Researcher: The target is a BrnT family toxin from Sessilibacter corallicola, and the binder is a nanobody.

Target sequence: MSVEDLEFEWDEDKNTVNIFKHGIDFWDAIYIWSDPIRQERYDIEHSNSNEDRWQTIGVSRFGVLMVVYTDKVNFEESDIRIISARKAESHEVKQYQTMTYSNGAML

Starting nanobody: QVQLVESGGGLVQAGDSLRLSCAASGRTSSLAAMAWFRQAPGKEREFVAAINARYGGTYYADSVRGRFTISKDNAKNTVNLRMNSLKSEDTAIYYCAASTQFNSNQVGLPDFYQYWGQGTQVTVSS

Modelled complex:
Amino acid sequence: MSVEDLEFEWDEDKNTVNIFKHGIDFWDAIYIWSDPIRQERYDIEHSNSNEDRWQTIGVSRFGVLMVVYTDKVNFEESDIRIISARKAESHEVKQYQTMTYSNGAML
Amino acid sequence: QVQLVESGGGLVQAGDSLRLSCAASGRTSSLAAMAWFRQAPGKEREFVAAINARYGGTYYADSVRGRFTISKDNAKNTVNLRMNSLKSEDTAIYYCAASTQFNSNQVGLPDFYQYWGQGTQVTVSS
Repeated sequence: MSVEDLEFEWDEDKNTVNIFKHGIDFWDAIYIWSDPIRQERYDIEHSNSNEDRWQTIGVSRFGVLMVVYTDKVNFEESDIRIISARKAESHEVKQYQTMTYSNGAML
Repeated sequence: QVQLVESGGGLVQAGDSLRLSCAASGRTSSLAAMAWFRQAPGKEREFVAAINARYGGTYYADSVRGRFTISKDNAKNTVNLRMNSLKSEDTAIYYCAASTQFNSNQVGLPDFYQYWGQGTQVTVSS
């Protein structure tokens, strides 16, 4: 499943903050869903009974990104709600390149 | 926590079809991957098929590609394995497995999965 098959949403104020803090626009971050080796893990530390959060790592035109999102919230038109996006840290890039992001997951 | 229960095993003849089901319960929204493994007597557990539980991509061992189909029924929280053209070498205990992580390179590895069912026996006679 690629970016064309998914509906994305986010809070525009959070996107504005994300651009300021991390230099990444959520519009650009969604394209990691077209990465065929995108890796992901359930965010057990920030999930609860009302919200499932996910961490995913994939390549974009800006390099490897780490994106936090949720898909448990039933938005009428959306499959994925972006919460934050940033460039992956060097250890995360190594995990992505070696296909081990899912294995080492106590970040 | 997640619990997995397999069903649908049994005794069939070579060439028959069989459908296995794996019912997931508990915090199933945390699952990113689900898979079937099998273990024949005297052999190590081997990968059969996996599915991305969220986005639907499928993965198969070479020995079953084209004969077996893995699918997910989101409404029932079940993962199914449709097995066509069964052979005597398909005789095994079939295990359902689930993981809170997804990595296409690791879906075939038993250590990738945190949750396992009890297994269901499939016996294919000639």

How does the starting design sit?

Modeller: All structures and binding effects here are computed, not measured. Numbering runs sequentially along each chain, without an antibody scheme.

In the nanobody's CDR3, Thr100 and Phe102 pair backbone to backbone with target strand residues Tyr42 and Glu40, while Gln101, Asn103 and Asn105 reach target Arg41, Gln39 and Met99, respectively. In CDR2, Arg54 forms salt bridges with target Glu40 and Asp71, and Tyr55 lies against target Met1, Leu6 and Trp33. In CDR1, Arg27 and Ser29 engage target Asp52.

Each mutant carries swaps in the nanobody and is compared with the parent sequence, meaning the best design so far.

Researcher: Is complex formation favoured or disfavoured by Asn103 to Leu in CDR3?

Modeller: Strongly disfavoured, in the prediction. Asn103 hydrogen-bonds to target Gln39 and the backbone of target Met99. Leucine rests against target Gln39 and Tyr101, but its hydrocarbon side chain cannot make those bonds, which may explain the loss.

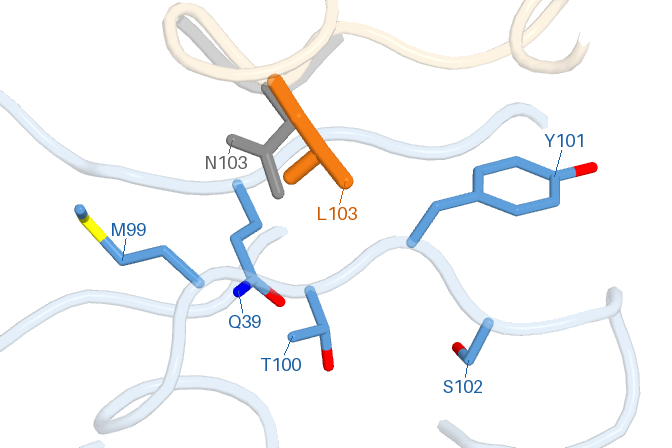
Asn103 to Leu, with the old side chain gray, the new one orange, and target residues including Gln39, Met99 and Tyr101 blue. Only one of the repeated predictions is pictured each time, with dashes for its possible hydrogen bonds; some don't hold up in repeat predictions, and the text doesn't count them.

Researcher: Any binding penalty from Gln101 to Arg in CDR3?

Modeller: Yes, a large predicted penalty. Arginine hydrogen-bonds to target Ser102 and Asn103 but gives up glutamine's packing against target Arg41. Bringing two positive charges close together is plausibly the problem.

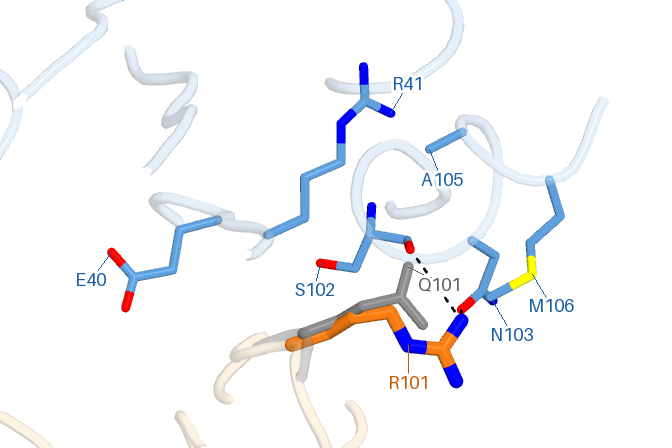
Gln101 to Arg, with target Arg41, Ser102 and Asn103.

Researcher: Would you expect Arg54 to Asp in CDR2 to destabilise the complex?

Modeller: Yes, severely; the mutant has no reliable predicted placement. Besides its salt bridges to target Glu40 and Asp71, Arg54 lies against target Trp54 and hydrogen-bonds to target Tyr69. Aspartate is probably too short for those contacts and would bring negative charge to an acidic patch.

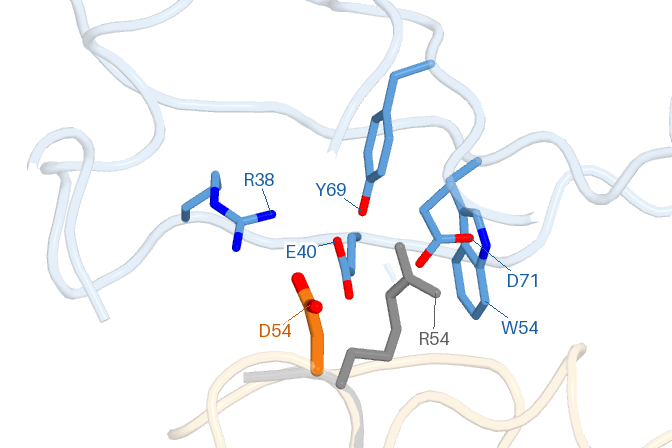
Arg54 to Asp, laid onto the parent's pose, with target Glu40, Trp54, Tyr69 and Asp71.

Researcher: Does Leu31 to Tyr in CDR1 damage binding?

Modeller: It does; predicted binding suffers. Both side chains only graze target Trp54, so the contacts don't explain the drop.

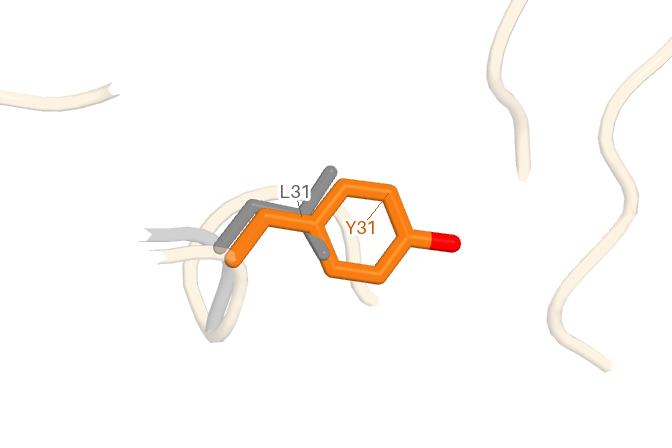
Leu31 to Tyr, with no target residue near enough to draw.

Researcher: If Leu31 to Phe and Arg54 to Glu went in together, would the complex be more or less stable?

Modeller: Much less stable, by prediction, with no dependable pose. Glutamate would face target Glu40 and Asp71 with a like charge, making it the likelier culprit, though the ring at position 31 may contribute.

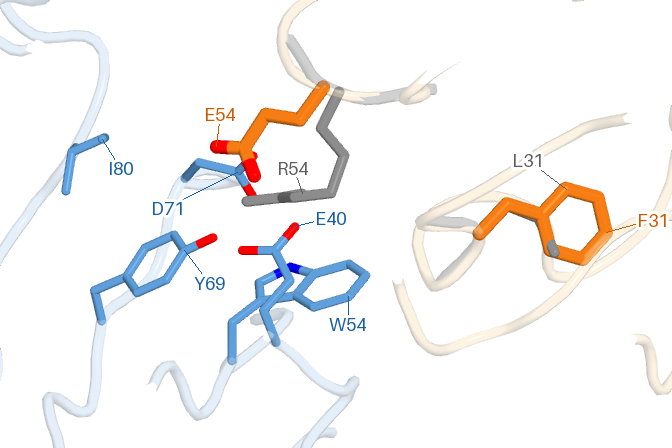
Leu31 to Phe and Arg54 to Glu, laid onto the parent's pose, with target Glu40, Trp54 and Asp71.

Researcher: Which way does affinity move with Arg27 to Tyr in CDR1 plus Ser104 to Glu in CDR3?

Modeller: Sharply downward in the model, and the placement becomes uncertain. Arg27 has a salt bridge to target Asp52 and hydrogen bonds to target Tyr42 and the Asn48 backbone, while Ser104 only brushes target Ile37 and Met99. Tyrosine cannot supply the salt bridge, but either swap could be responsible.

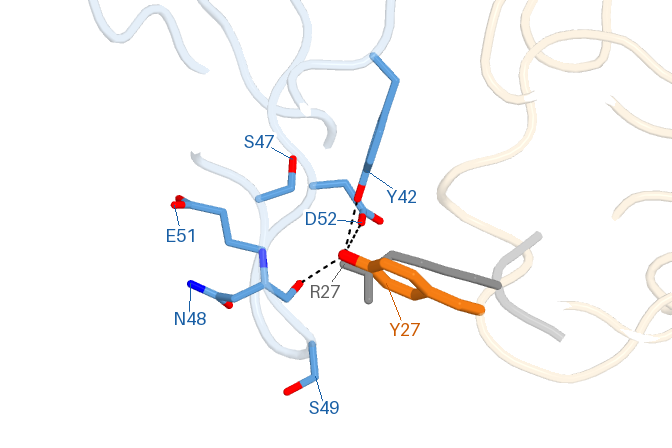
Arg27 to Tyr, with target Tyr42, Asn48 and Asp52.

Researcher: Do Gln101 to Glu and Asn105 to Arg, both in CDR3, favour or disfavour complex formation?

Modeller: They are predicted to favour it, so this mutant becomes the parent sequence. The pose shifts. Where Asn105 rested on target Met99, arginine hydrogen-bonds to the backbone of target Tyr96, Gln97 and Thr98, near a helix end where carbonyl oxygens suit a positive donor. Glu101 stays against target Arg41, now with a complementary charge, but loses the contacts with target Ser102 and Asn103. Neither swap can be credited alone.

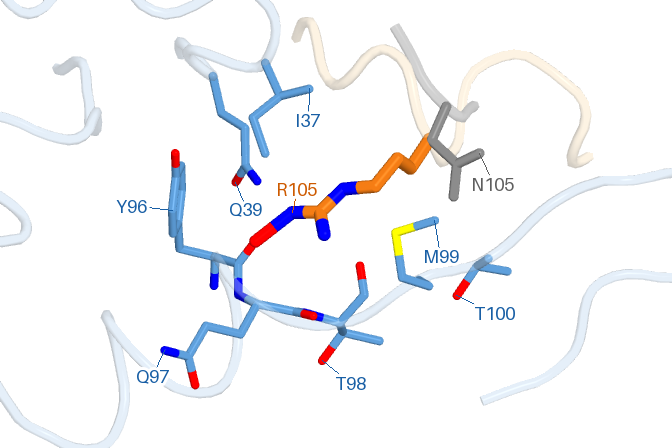
Asn105 to Arg, with target Tyr96, Gln97, Thr98 and Met99.

Researcher: Is there a binding penalty from Thr100 to Tyr with Asn103 to Thr?

Modeller: Yes, a heavy one is predicted. Tyr100 keeps the backbone bond to target Tyr42 and adds packing on target Arg41, which also gains a salt bridge from nanobody Glu101. Thr103 still touches target Gln39, but nanobody Arg105 loses its bond to target Thr98. These modest changes don't account for so large a drop or single out either swap.

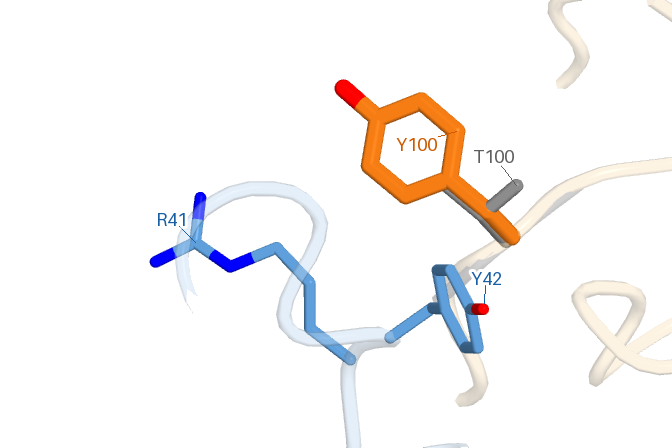
Thr100 to Tyr, with target Arg41 and Tyr42.

Researcher: Would you expect Ser30 to Tyr in CDR1, with Arg54 to Val, to destabilise the complex?

Modeller: Yes, greatly; the model finds no convincing arrangement. Valine cannot reproduce arginine's salt bridges to target Glu40 and Asp71, and tyrosine may crowd target Tyr42, where the small Ser30 sits. Their shares cannot be separated.

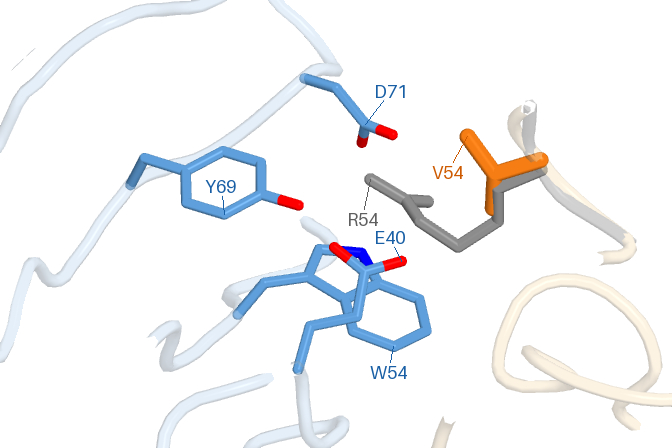
Arg54 to Val, laid onto the parent's pose, with target Glu40, Trp54, Tyr69 and Asp71.

Researcher: Assess whether Arg54 to Pro with Tyr55 to Asp damages binding.

Modeller: It does; predicted binding suffers badly, and no trustworthy pose emerges. Proline removes the positive charge and restricts the CDR2 backbone. Aspartate puts a charge where a ring lay against hydrophobic target Met1 and Leu6. Either could be enough.

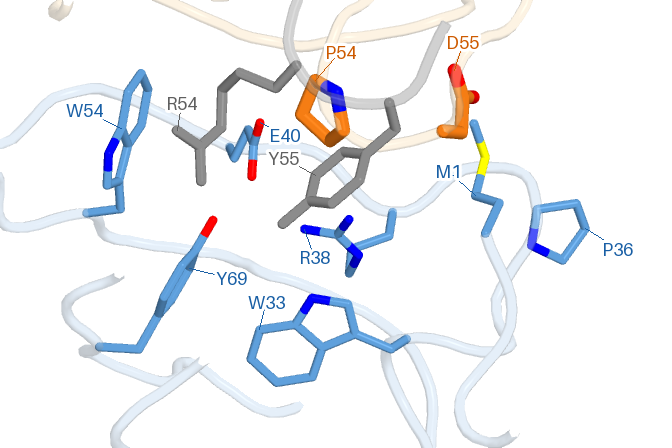
Arg54 to Pro and Tyr55 to Asp, laid onto the parent's pose, with target Met1, Trp33, Glu40 and Trp54.

Researcher: With Glu101 to Thr, would the complex be more or less stable?

Modeller: Far less stable, as modelled, with its placement left unresolved. Glu101 lies along target Arg41, and short, branched threonine may lack the reach that glutamate and glutamine share. It also offers no complementary charge.

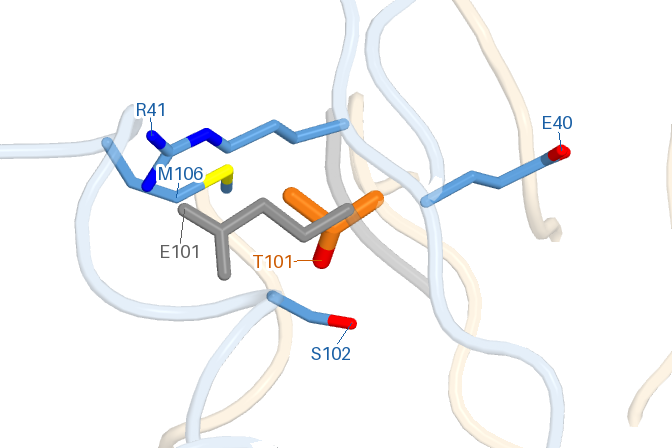
Glu101 to Thr, with target Glu40, Arg41 and Ser102.

Researcher: Which direction does affinity move with Asn103 to Gln?

Modeller: Downward, by prediction. Both side chains sit against target Gln39, but nanobody Arg105 loses its bond to the backbone of target Gln97. The amide is retained, so the extra length may be disturbing the loop's fit.

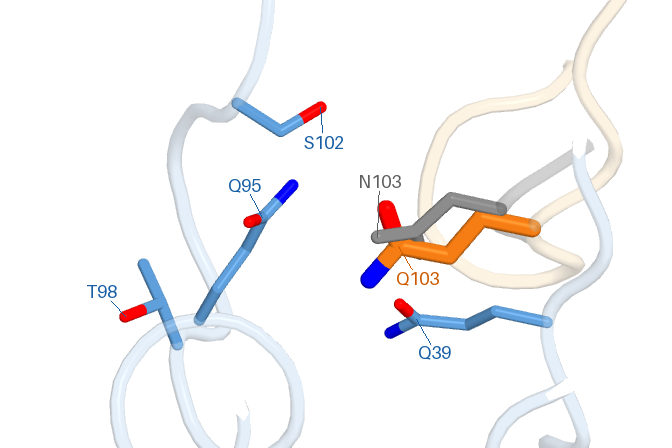
Asn103 to Gln, with target Gln39, Thr98 and Ser102.

Researcher: Is complex formation favoured or disfavoured by Tyr55 to Phe?

Modeller: Favoured, in the prediction, and this mutant is the new parent sequence. Since the pose shift, Tyr55 touches only target Met1 and Leu6. Phenylalanine nestles among target Leu6, Trp33, Arg38, Glu40, Tyr69 and Ile80. Without a hydroxyl to bury, the ring probably fits this largely hydrophobic pocket better. Elsewhere, nanobody Gln106 gains contact with target Thr100, while nanobody Arg105 loses its bond to target Gln97.

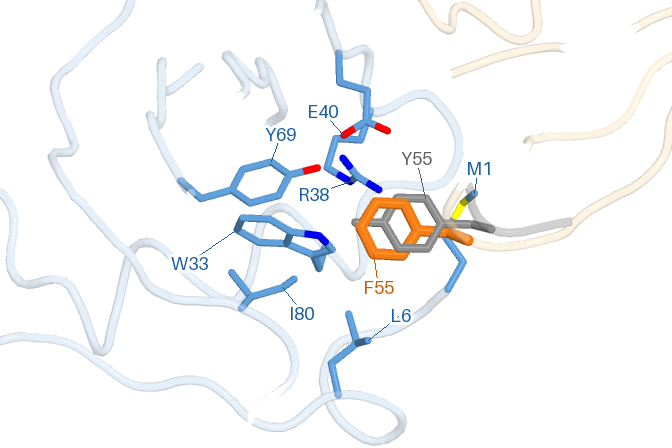
Tyr55 to Phe, with target Leu6, Trp33, Arg38, Tyr69 and Ile80.

Researcher: Any binding penalty from Phe112 to Leu in CDR3?

Modeller: None predicted, and no bonus either, so Phe112 stays. Neither side chain touches the target consistently. Nanobody Arg27 loses its links to target Asn48 and Asp52, and nanobody Leu109 leaves target Ser102, without evident cost. That salt bridge may therefore be dispensable.

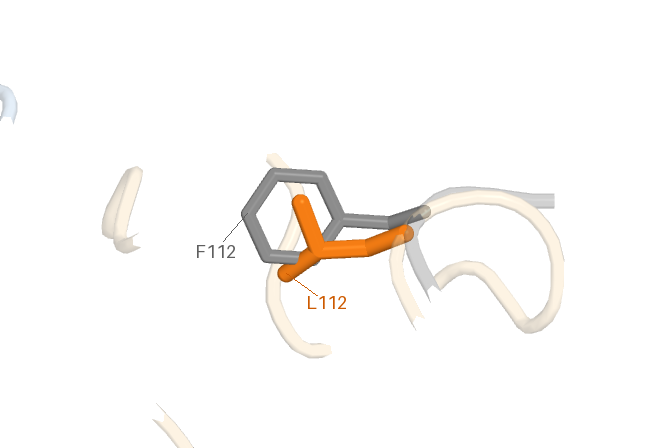
Phe112 to Leu, with no target residue near enough to draw.

Researcher: Would you expect Ser29 to Ala with Phe55 to Met to destabilise the complex?

Modeller: Yes, the complex is predicted to be less stable. Alanine lacks the hydroxyl that bonds to target Asp52. Methionine touches only target Met1, giving up the ring's pocket contacts, and nanobody Leu109 again leaves target Ser102. Both swaps remove interactions, so either may be to blame.

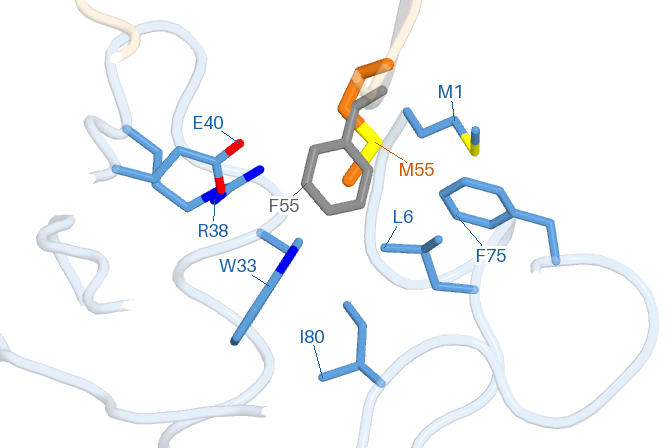
Phe55 to Met, with target Met1, Leu6, Trp33 and Ile80.

Researcher: Does Arg105 to Tyr damage binding?

Modeller: It does; modelled binding weakens. Tyrosine lies against target Ile37 and Met99 but loses arginine's bonds to the backbone of target Tyr96 and Thr98. Nanobody Glu101 and Asn103 gain hydrogen bonds, while nanobody Gln106 and Leu109 leave target Thr100. This suggests that reaching those backbone oxygens matters more than added packing.

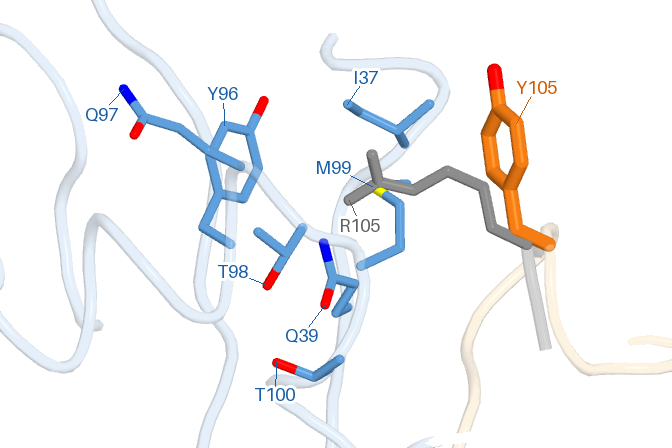
Arg105 to Tyr, with target Ile37, Tyr96, Thr98 and Met99.

Researcher: If Gly56 to Asp went into CDR2, would the complex be more or less stable?

Modeller: More stable, by prediction, making this mutant the parent sequence. Glycine has no lasting target contact, whereas aspartate touches target Met1 and hydrogen-bonds to its backbone. A carboxylate plausibly suits the positive amino end of the chain as modelled. Nanobody Phe55 loses its contact with target Tyr69.

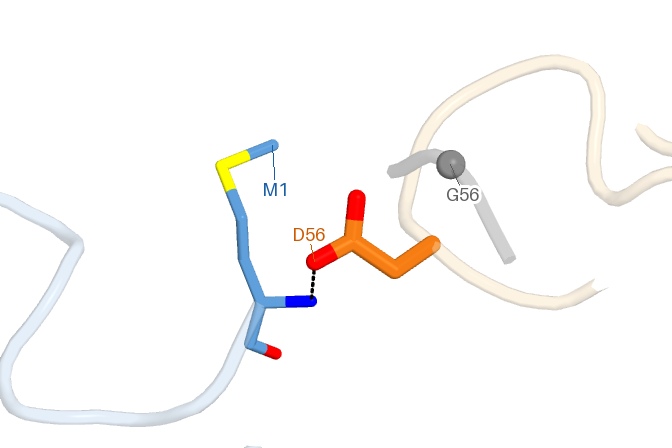
Gly56 to Asp, with target Met1.

Researcher: Which way does affinity move with Leu109 to Ser in CDR3?

Modeller: Predicted affinity stays about level, so Leu109 is kept. Leucine rests on target Thr100 and Ser102, while serine touches target Tyr101, and nanobody Arg27 loses its bond to target Tyr42. This spot apparently doesn't require a large hydrophobic side chain.

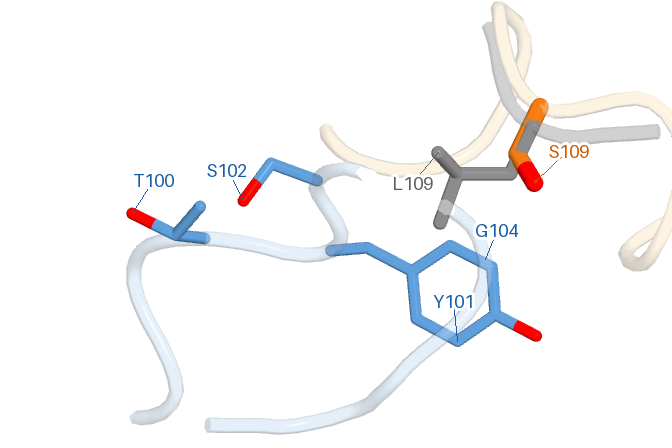
Leu109 to Ser, with target Thr100, Tyr101 and Ser102.

Researcher: Does Thr100 to Asn favour or disfavour complex formation?

Modeller: Neither; predicted formation is essentially unaffected, and Thr100 stays. Both residues bond to target Tyr42 through the backbone, which probably explains why another small polar side chain serves.

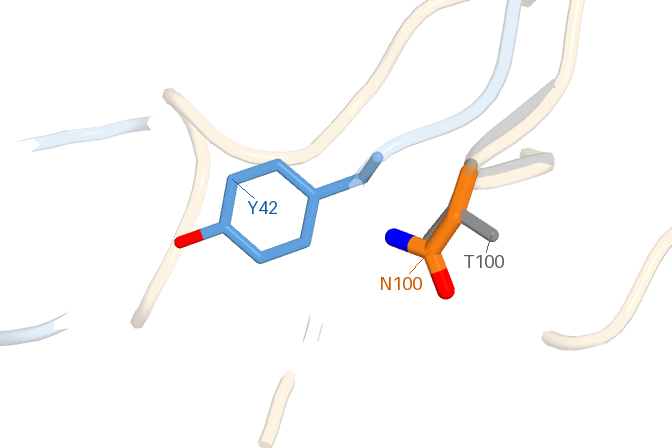
Thr100 to Asn, with target Tyr42.

Researcher: Which design is best overall?

Modeller: The one carrying Tyr55 to Phe, Gly56 to Asp, Gln101 to Glu and Asn105 to Arg. Its predicted binding is far better than the starting design's, and its interface is modelled with confidence.

Final nanobody: QVQLVESGGGLVQAGDSLRLSCAASGRTSSLAAMAWFRQAPGKEREFVAAINARFDGTYYADSVRGRFTISKDNAKNTVNLRMNSLKSEDTAIYYCAASTEFNSRQVGLPDFYQYWGQGTQVTVSS

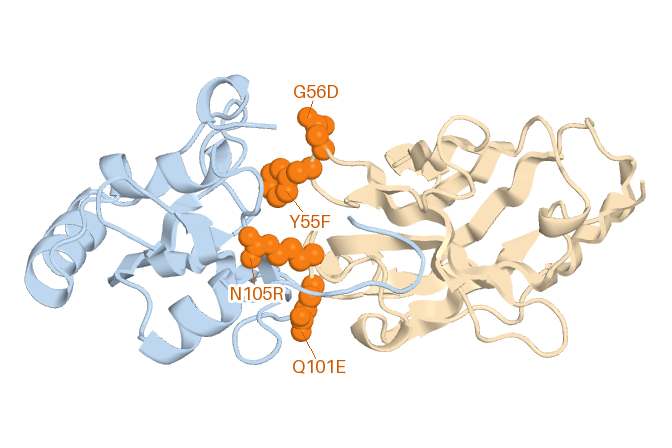
The whole final complex, with the target pale blue, the nanobody pale orange, and side chains that differ from the start as orange spheres.

Researcher: What does this target want from a binder?

Modeller: The predictions favour a CDR3 whose backbone pairs with target Glu40 and Tyr42, with matched side chains around it. On the nanobody, that means Glu101 beside target Arg41, a short amide at 103 against target Gln39, and Arg105 reaching the backbone of target Tyr96 to Thr98. In CDR2, they favour Arg54 for target Glu40 and Asp71, a ring without a hydroxyl at 55 for the pocket around target Leu6, Trp33 and Ile80, and Asp56 by target Met1.

In CDR1, keeping Arg27, Ser29 and Ser30 near target Asp52 and Tyr42 is the cautious choice, since they change only in paired swaps. Nanobody positions 100, 109 and 112 tolerate Asn, Ser and Leu, respectively, without gain.

Above all, the predictions argue against replacing Arg54, since every mutant lacking it loses a dependable pose. They also disfavour Arg or Thr at 101, Leu or Gln at 103, and Tyr at 31 or 105.